Mutating a minibinder against a Nocardia YbaB/EbfC protein

The starting design is a 75-residue minibinder with three helices and a short C-terminal strand. Its target is a YbaB/EbfC family DNA-binding protein from Nocardia. All structures and binding outcomes here come from computed models of the complex, not from measurements.

Target sequence: MAEDERTAVGFALGARVRVTVDADGVVIDTRIDLEPDEVSYEQLALALTVAAQQARDLLVVAESTSLAAQPDSGEQSQVSHR

Starting design: SKSIKEKIEELMEKVEELMEKLERGEPIEEVIEELRELAEELRDDEAARIVAAVLEFIAQLLEGGQRFRFRFEIA

Structure prediction before any mutation:
Amino acid sequence: MAEDERTAVGFALGARVRVTVDADGVVIDTRIDLEPDEVSYEQLALALTVAAQQARDLLVVAESTSLAAQPDSGEQSQVSHR
Amino acid sequence: SKSIKEKIEELMEKVEELMEKLERGEPIEEVIEELRELAEELRDDEAARIVAAVLEFIAQLLEGGQRFRFRFEIA
């Protein structure tokens, strides 16, 4: 199925934490390539969150870049809110 | 043979059960609390620390009202 097949991947901890989101920004995959003794619980939980946010940001950028300015008629409101 | 991967698979089955509770209309706060309790139990266990962090991440997604479909891999 090619519905909404566009995805984006965010990274943290030097690419050893990866979070993938789909076109709707829904987290669909999480990969952790770390040994348990390499990070603290808090570092990893934060890294996952950062990677997810990065993935969503990349998805927004990819949509803007795929077309010079096309969806950018709304680009003015660049998520000033979170 | 009792690898971290096997422990993670058992824990992910528990996560799936919690997600089913959420789909049945159980209060989301109870599901979040169960995830965090499990994360707290595992956070100091070196073998399960990664899973604990994943559980907290899921709890944060749910608190934000976000959906996820989840495949978890540890290399």

The binder's third helix lies against the target, with R49 and A53 on target Y41, and F57 among target V19, L48, T49 and A52. The binder's tail runs along a target strand, forming backbone hydrogen bonds with target V27, T30 and I32. Each candidate is made from the best design so far, called the parent, and compared with it.

Does R43K/R49M/F68P improve binding over the starting design?

Prediction: Yes, modelled binding improves. In the third helix, M49 gives up arginine's hydrogen bonds to the backbone of target P36 and V39 and rests against those residues instead. K43, in the second helix, still meets target Y41 but loses a salt bridge to target E42, while P68 in the loop only grazes target V27. No single mutation can take the credit, and all three enter the parent.

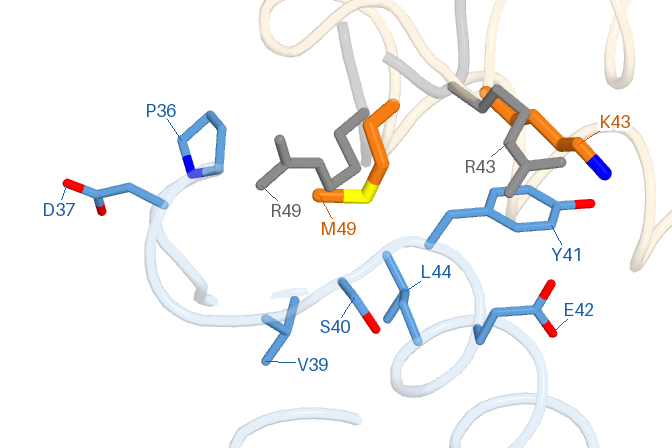
R49M and R43K near target P36, V39, Y41 and E42, with old side chains gray, new ones orange and target residues blue. Here and below, any dashes link polar atoms that lie close in one sampled model; some don't hold up in repeat predictions, and the text doesn't count them.

What is the binding verdict on I58F/L61E?

Prediction: Favorable, with stronger binding expected. In the third helix, position 61 trades a nonpolar contact with target V27 for a salt bridge with target R56. F58 brushes target V27 and T30, where isoleucine has no lasting contact. The charge pair is a plausible source of the gain, though it is not tested alone. Both mutations are carried forward.

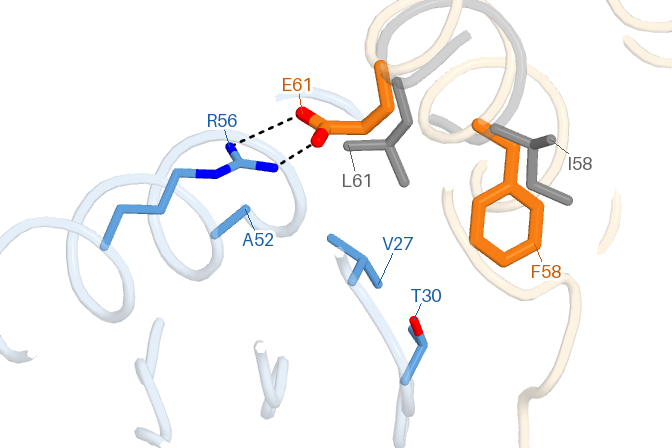
L61E and I58F with target V27, T30, A52 and R56.

Does M49H/A52W/R69L show enhanced affinity over the parent?

Prediction: No, computed affinity is diminished. H49 restores hydrogen bonds to the backbone of target P36 and V39, and L69 keeps arginine's contacts. W52 still meets target Y41, but binder K43 and E56 lose touch with that ring, perhaps crowded out by the tryptophan. The parent stays.

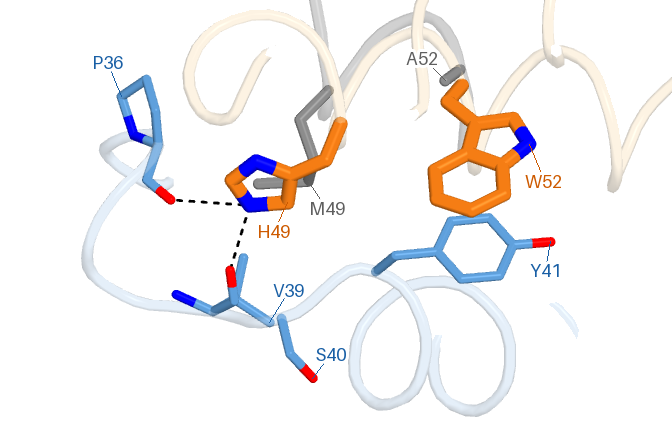
M49H and A52W with target P36, V39, S40 and Y41.

Is F57H/F72Q harmful or helpful to the complex?

Prediction: Very harmful, and no reliable bound arrangement emerges. In the parent, F57 sits among target V27, L48, T49 and A52, and F72 in the strand covers target T30. Both replacements are more polar and probably give up hydrophobic packing. Neither is kept.

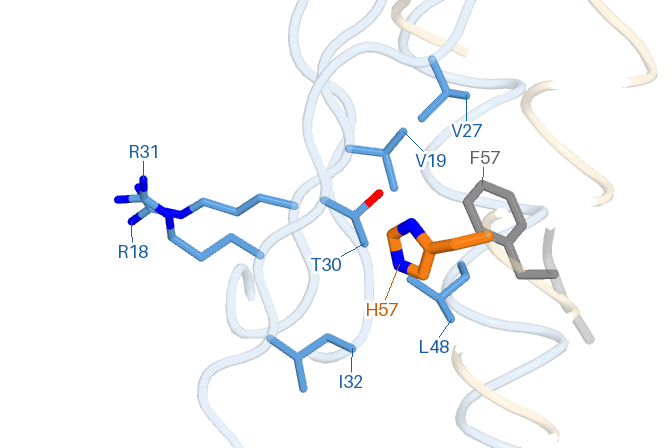
F57H laid onto the parent's pose, near target V19, V27, T30 and L48.

Does F58M/E61Y/R67E weaken binding?

Prediction: Yes, modelled binding falls sharply, and the binder cannot be placed with confidence. The parent's F58 and R67 touch the target only lightly, whereas E61 pairs with target R56. Tyrosine cannot supply that charge, which may account for part of the loss. The parent is unchanged.

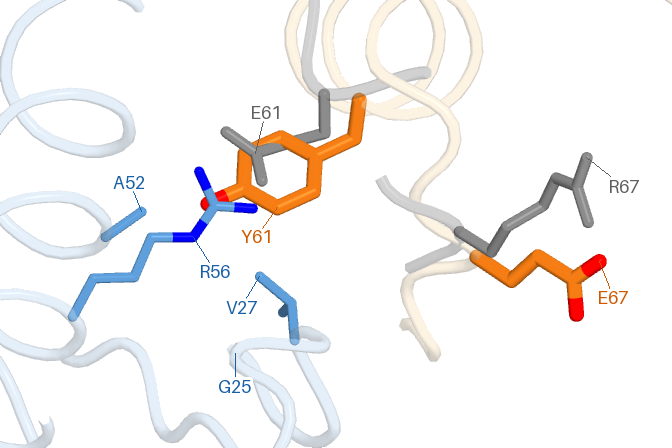
E61Y and R67E with target G25, V27, A52 and R56.

Does I50L make this a weaker binder?

Prediction: Not weaker; it is computed to be stronger. In the third helix, L50 keeps isoleucine's contacts with target P36 and L44 but leaves target I32, which binder I74 now meets. Moving the side-chain branch outward may let helix and tail share this nonpolar patch more comfortably. L50 joins the parent.

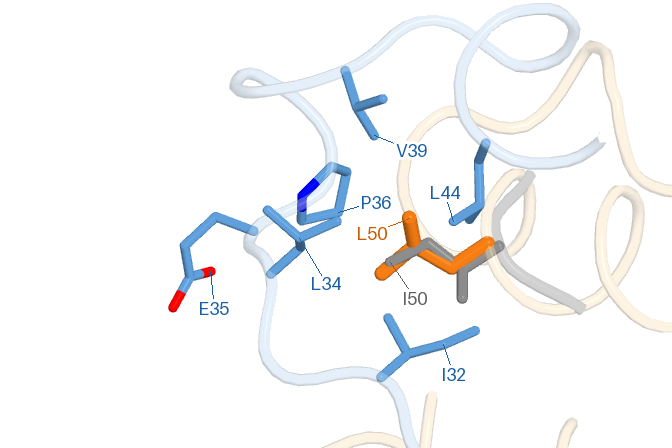
I50L with target I32, P36 and L44.

Compared with the parent, does V54R/Q66E bind better?

Prediction: No, expected binding declines steeply, with no dependable pose. The parent's V54, in the third helix, lies at the edge of target I32 and L48, and Q66 in the loop skims target G25, V26 and R56. A long, charged arginine probably fits poorly beside the hydrophobic pair, though E66 may contribute. Both are dropped.

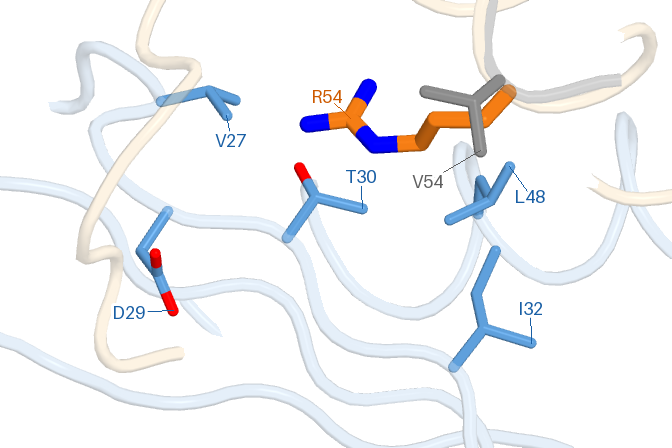
V54R laid onto the parent's pose, near target T30, I32 and L48.

What is the verdict on F58M/Q66F/A75L?

Prediction: Unfavorable, with weaker modelled binding. F66 settles against target G25, V26 and R56, and terminal L75 adds contact with target R31. Meanwhile position 58 loses its light touch on target T30, and binder F57, P68 and R69 lose target V19, V27 and I28, respectively. The new packing may come at the expense of the existing fit, and the parent stays.

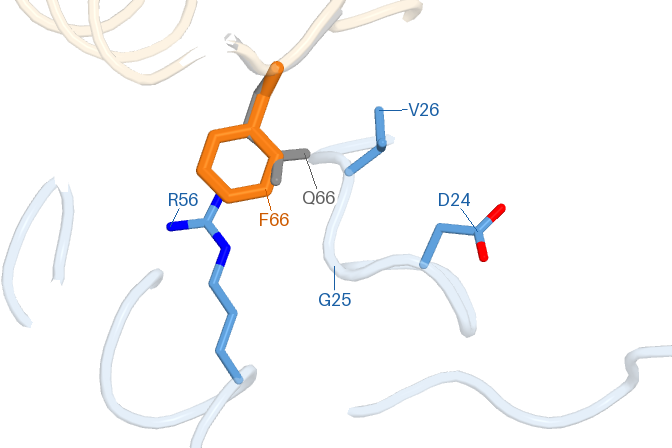
Q66F near target G25, V26 and R56, with the old binder laid onto the new pose.

Does E46Q/F57Y enhance affinity?

Prediction: No, computed affinity drops. Q46, like glutamate, hardly reaches target P36 and D37. Y57 gains a hydrogen bond to target T30 but loses phenylalanine's contacts with target V19, V27 and A52. The hydroxyl seems to draw the ring out of its nonpolar seat. Neither mutation is kept.

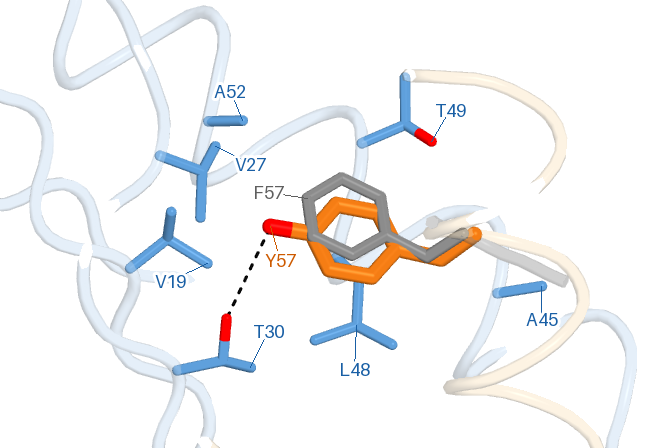
F57Y with target V19, V27, T30, L48 and A52.

Is R67L/E73K/A75I helpful or harmful?

Prediction: Harmful. The tail keeps its backbone hydrogen bonds to target T30 and I32, and position 67 still only grazes target V26, but I75 loses alanine's contact with target D33. K73 also puts a positive charge near target R31, which could be unfavorable. The parent stands.

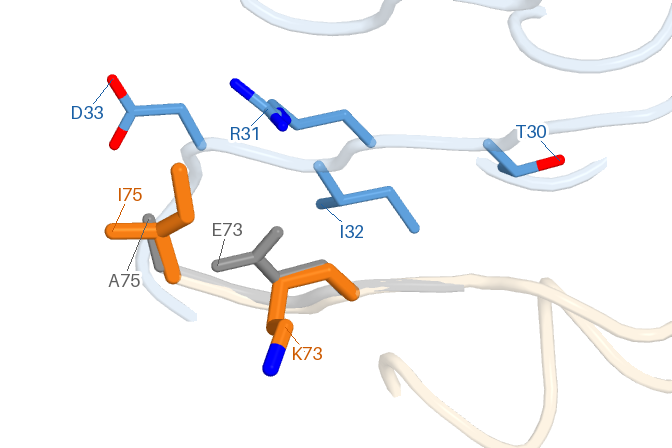
E73K and A75I with target T30, R31, I32 and D33.

Does K43G weaken binding?

Prediction: Yes, by a large computed margin, and the pose becomes uncertain. Glycine removes the side chain that leans on target Y41, and its flexibility may also destabilize the binder's second helix. Either effect would explain why arginine and lysine are both accommodated here. K43 stays.

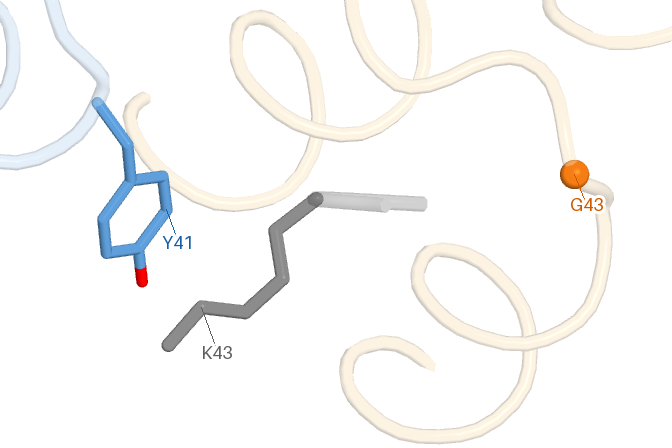
K43G laid onto the parent's pose, beside target Y41.

Is the F57H/R67H candidate a weaker binder?

Prediction: Yes, it is expected to be far weaker, with no trustworthy placement. The parent's R67 merely brushes target V26, while F57 nestles among target V19, V27, L48, T49 and A52. The smaller, more polar ring at 57 is therefore the likelier cause, in line with the other F57 replacements. The candidate is set aside.

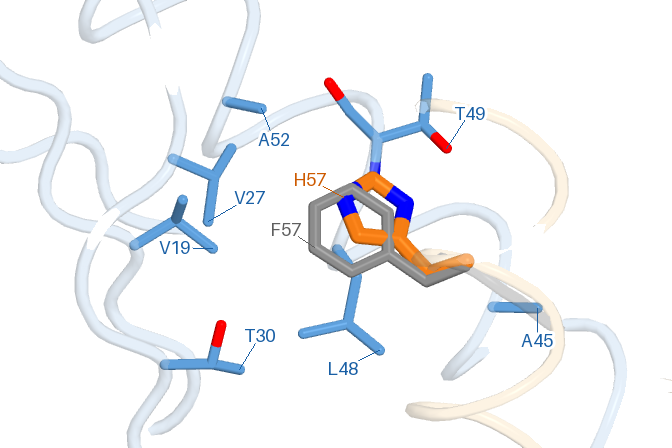
F57H laid onto the parent's pose, among target V19, V27, L48, T49 and A52.

Does V54L/E61Y improve on the parent's binding?

Prediction: No, modelled binding declines greatly, and no clear pose is found. Y61 removes the charge that pairs with target R56, and L54 adds bulk near target I32 and L48, where room may be limited. Their effects cannot be separated, and neither is kept.

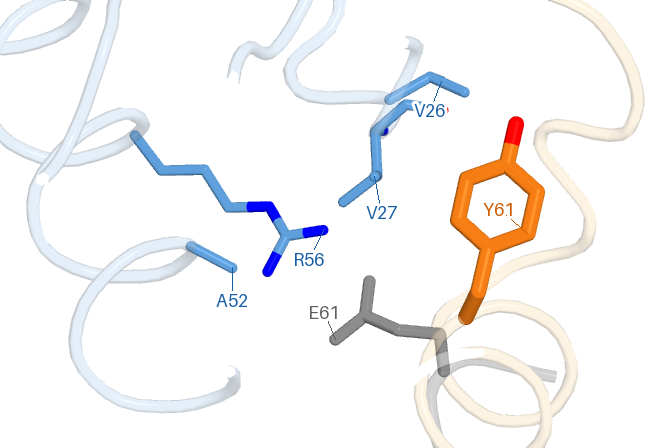
E61Y laid onto the parent's pose, near target V27, A52 and R56.

What is the binding verdict on M49S/A53L?

Prediction: Strongly unfavorable, with much weaker computed binding and an unreliable pose. Serine is probably too short to cover target P36, V39, S40 and Y41 as methionine does. The parent's A53 already fits against target Y41, L44 and A45, so leucine may push the helices apart. The parent remains.

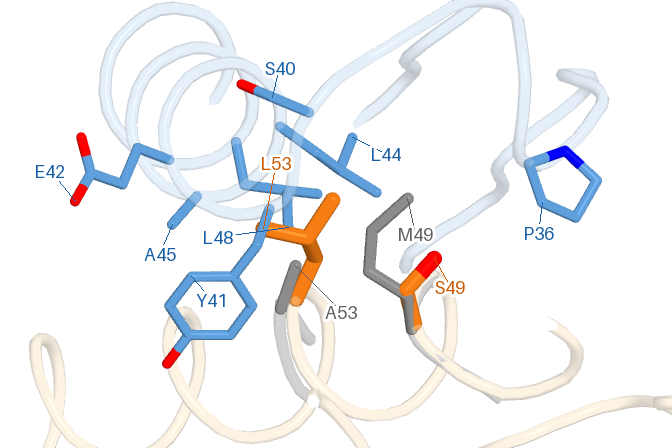
A53L and M49S laid onto the parent's pose, near target P36, Y41, L44 and A45.

Does M49D/R69I/A75Y show enhanced affinity?

Prediction: No, expected affinity is diminished. D49 keeps target Y41 but loses target P36, V39 and S40, suggesting that a short, charged side chain covers this surface poorly. I69 and Y75 preserve the tail's backbone bonds, and Y75 adds contact with target R31, although binder P68 loses target V27. None is carried forward.

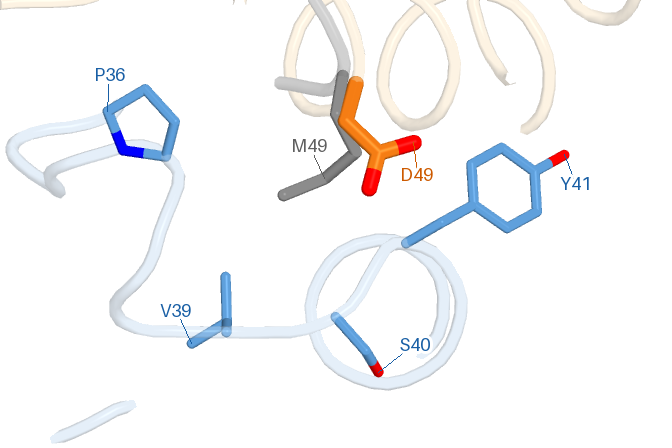
M49D with target P36, V39, S40 and Y41.

Is E46K harmful or helpful to the complex?

Prediction: Neither; it is roughly neutral. Reversing the charge near target D37 might seem useful, but E46, early in the third helix, hardly reaches that residue, and K46 only skims target P36. The position is probably too peripheral to matter much. The parent keeps E46.

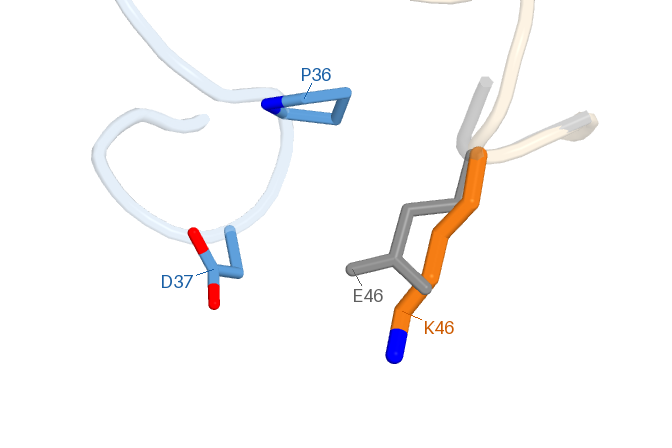
E46K with target P36 and D37.

Does M49R/E61V weaken binding?

Prediction: Yes, computed binding is far weaker. R49 regains its hydrogen bonds to the backbone of target P36 and V39 in place of methionine's packing there. V61 loses the salt bridge and only grazes target V27 and R56. Binder Q66 now hydrogen-bonds to target R56, apparently without making up the loss. Both mutations are dropped.

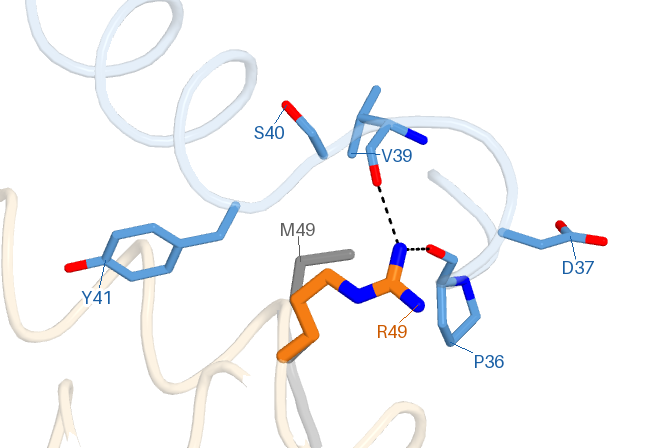
M49R with target P36, V39, S40 and Y41.

Does A53E make this a weaker binder?

Prediction: Yes, a much weaker one in the model, with no credible pose. Alanine's methyl group sits against target Y41, L44 and A45. Glutamate would bring both bulk and a buried charge into that close fit, which likely explains the result. A53 stays.

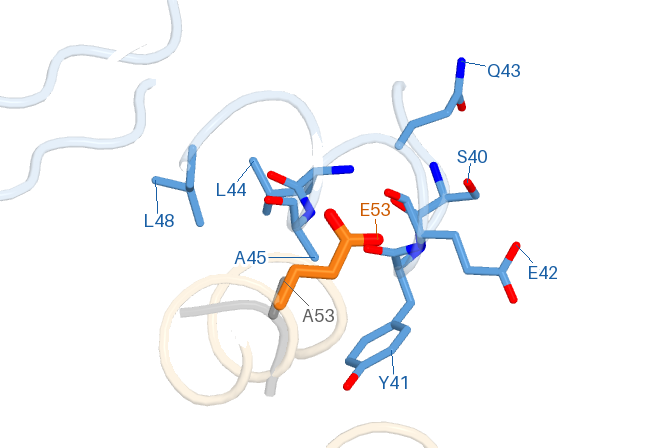
A53E laid onto the parent's pose, near target Y41, L44 and A45.

Compared with the parent, does M12K/A75N improve binding?

Prediction: Yes, modelled binding improves. Position 12, in the first helix, has no lasting target contact before or after. N75 keeps the backbone hydrogen bond to target I32 and loses alanine's contact with target D33. The contacts do not explain the gain. Both mutations are kept.

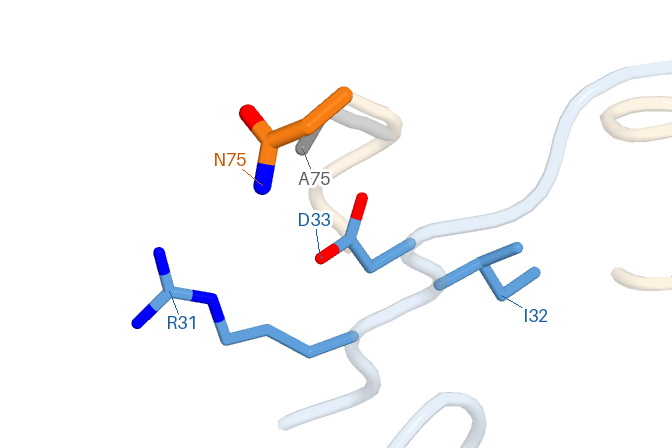
A75N with target R31, I32 and D33.

The best design overall carries M12K/R43K/R49M/I50L/I58F/L61E/F68P/A75N. It is predicted to bind far better than the starting design, with a confidently modelled interface.

Final design: SKSIKEKIEELKEKVEELMEKLERGEPIEEVIEELRELAEELKDDEAAMLVAAVLEFFAQELEGGQRPRFRFEIN

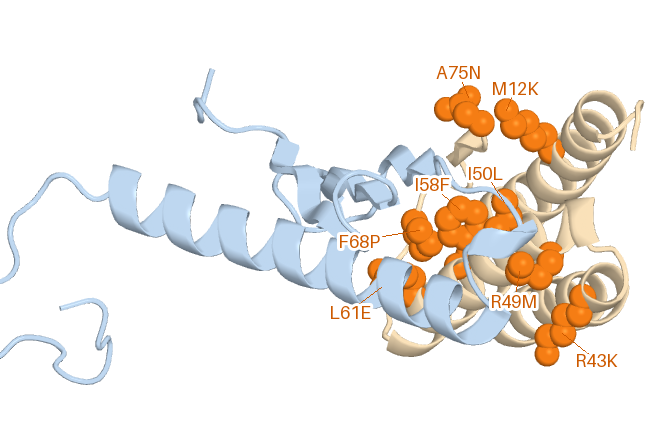
The whole final complex, with the target pale blue, the binder pale orange and side chains that differ from the start as orange spheres.

Against this target, the predictions favor a binder helix with a closely fitting nonpolar face: methionine at 49 across target P36 and V39 to Y41, leucine at 50 on target P36 and L44, a small alanine at 53, and phenylalanine at 57 among target V19, V27, L48 and A52. Around that face, they favor a long side chain at binder 43 to reach target Y41 and glutamate at binder 61 to pair with target R56. The binder's tail holds target V27, T30 and I32 through its backbone, and candidates with larger hydrophobic side chains at its tip fare worse.

The predictions argue against glycine at binder 43, short or polar residues at 49, added bulk or charge at 53 and 54, polar rings at 57, and loss of the negative charge at 61. Of these lessons, only those from I50L, K43G and A53E rest on single mutations; the others are inferred from mutations made together.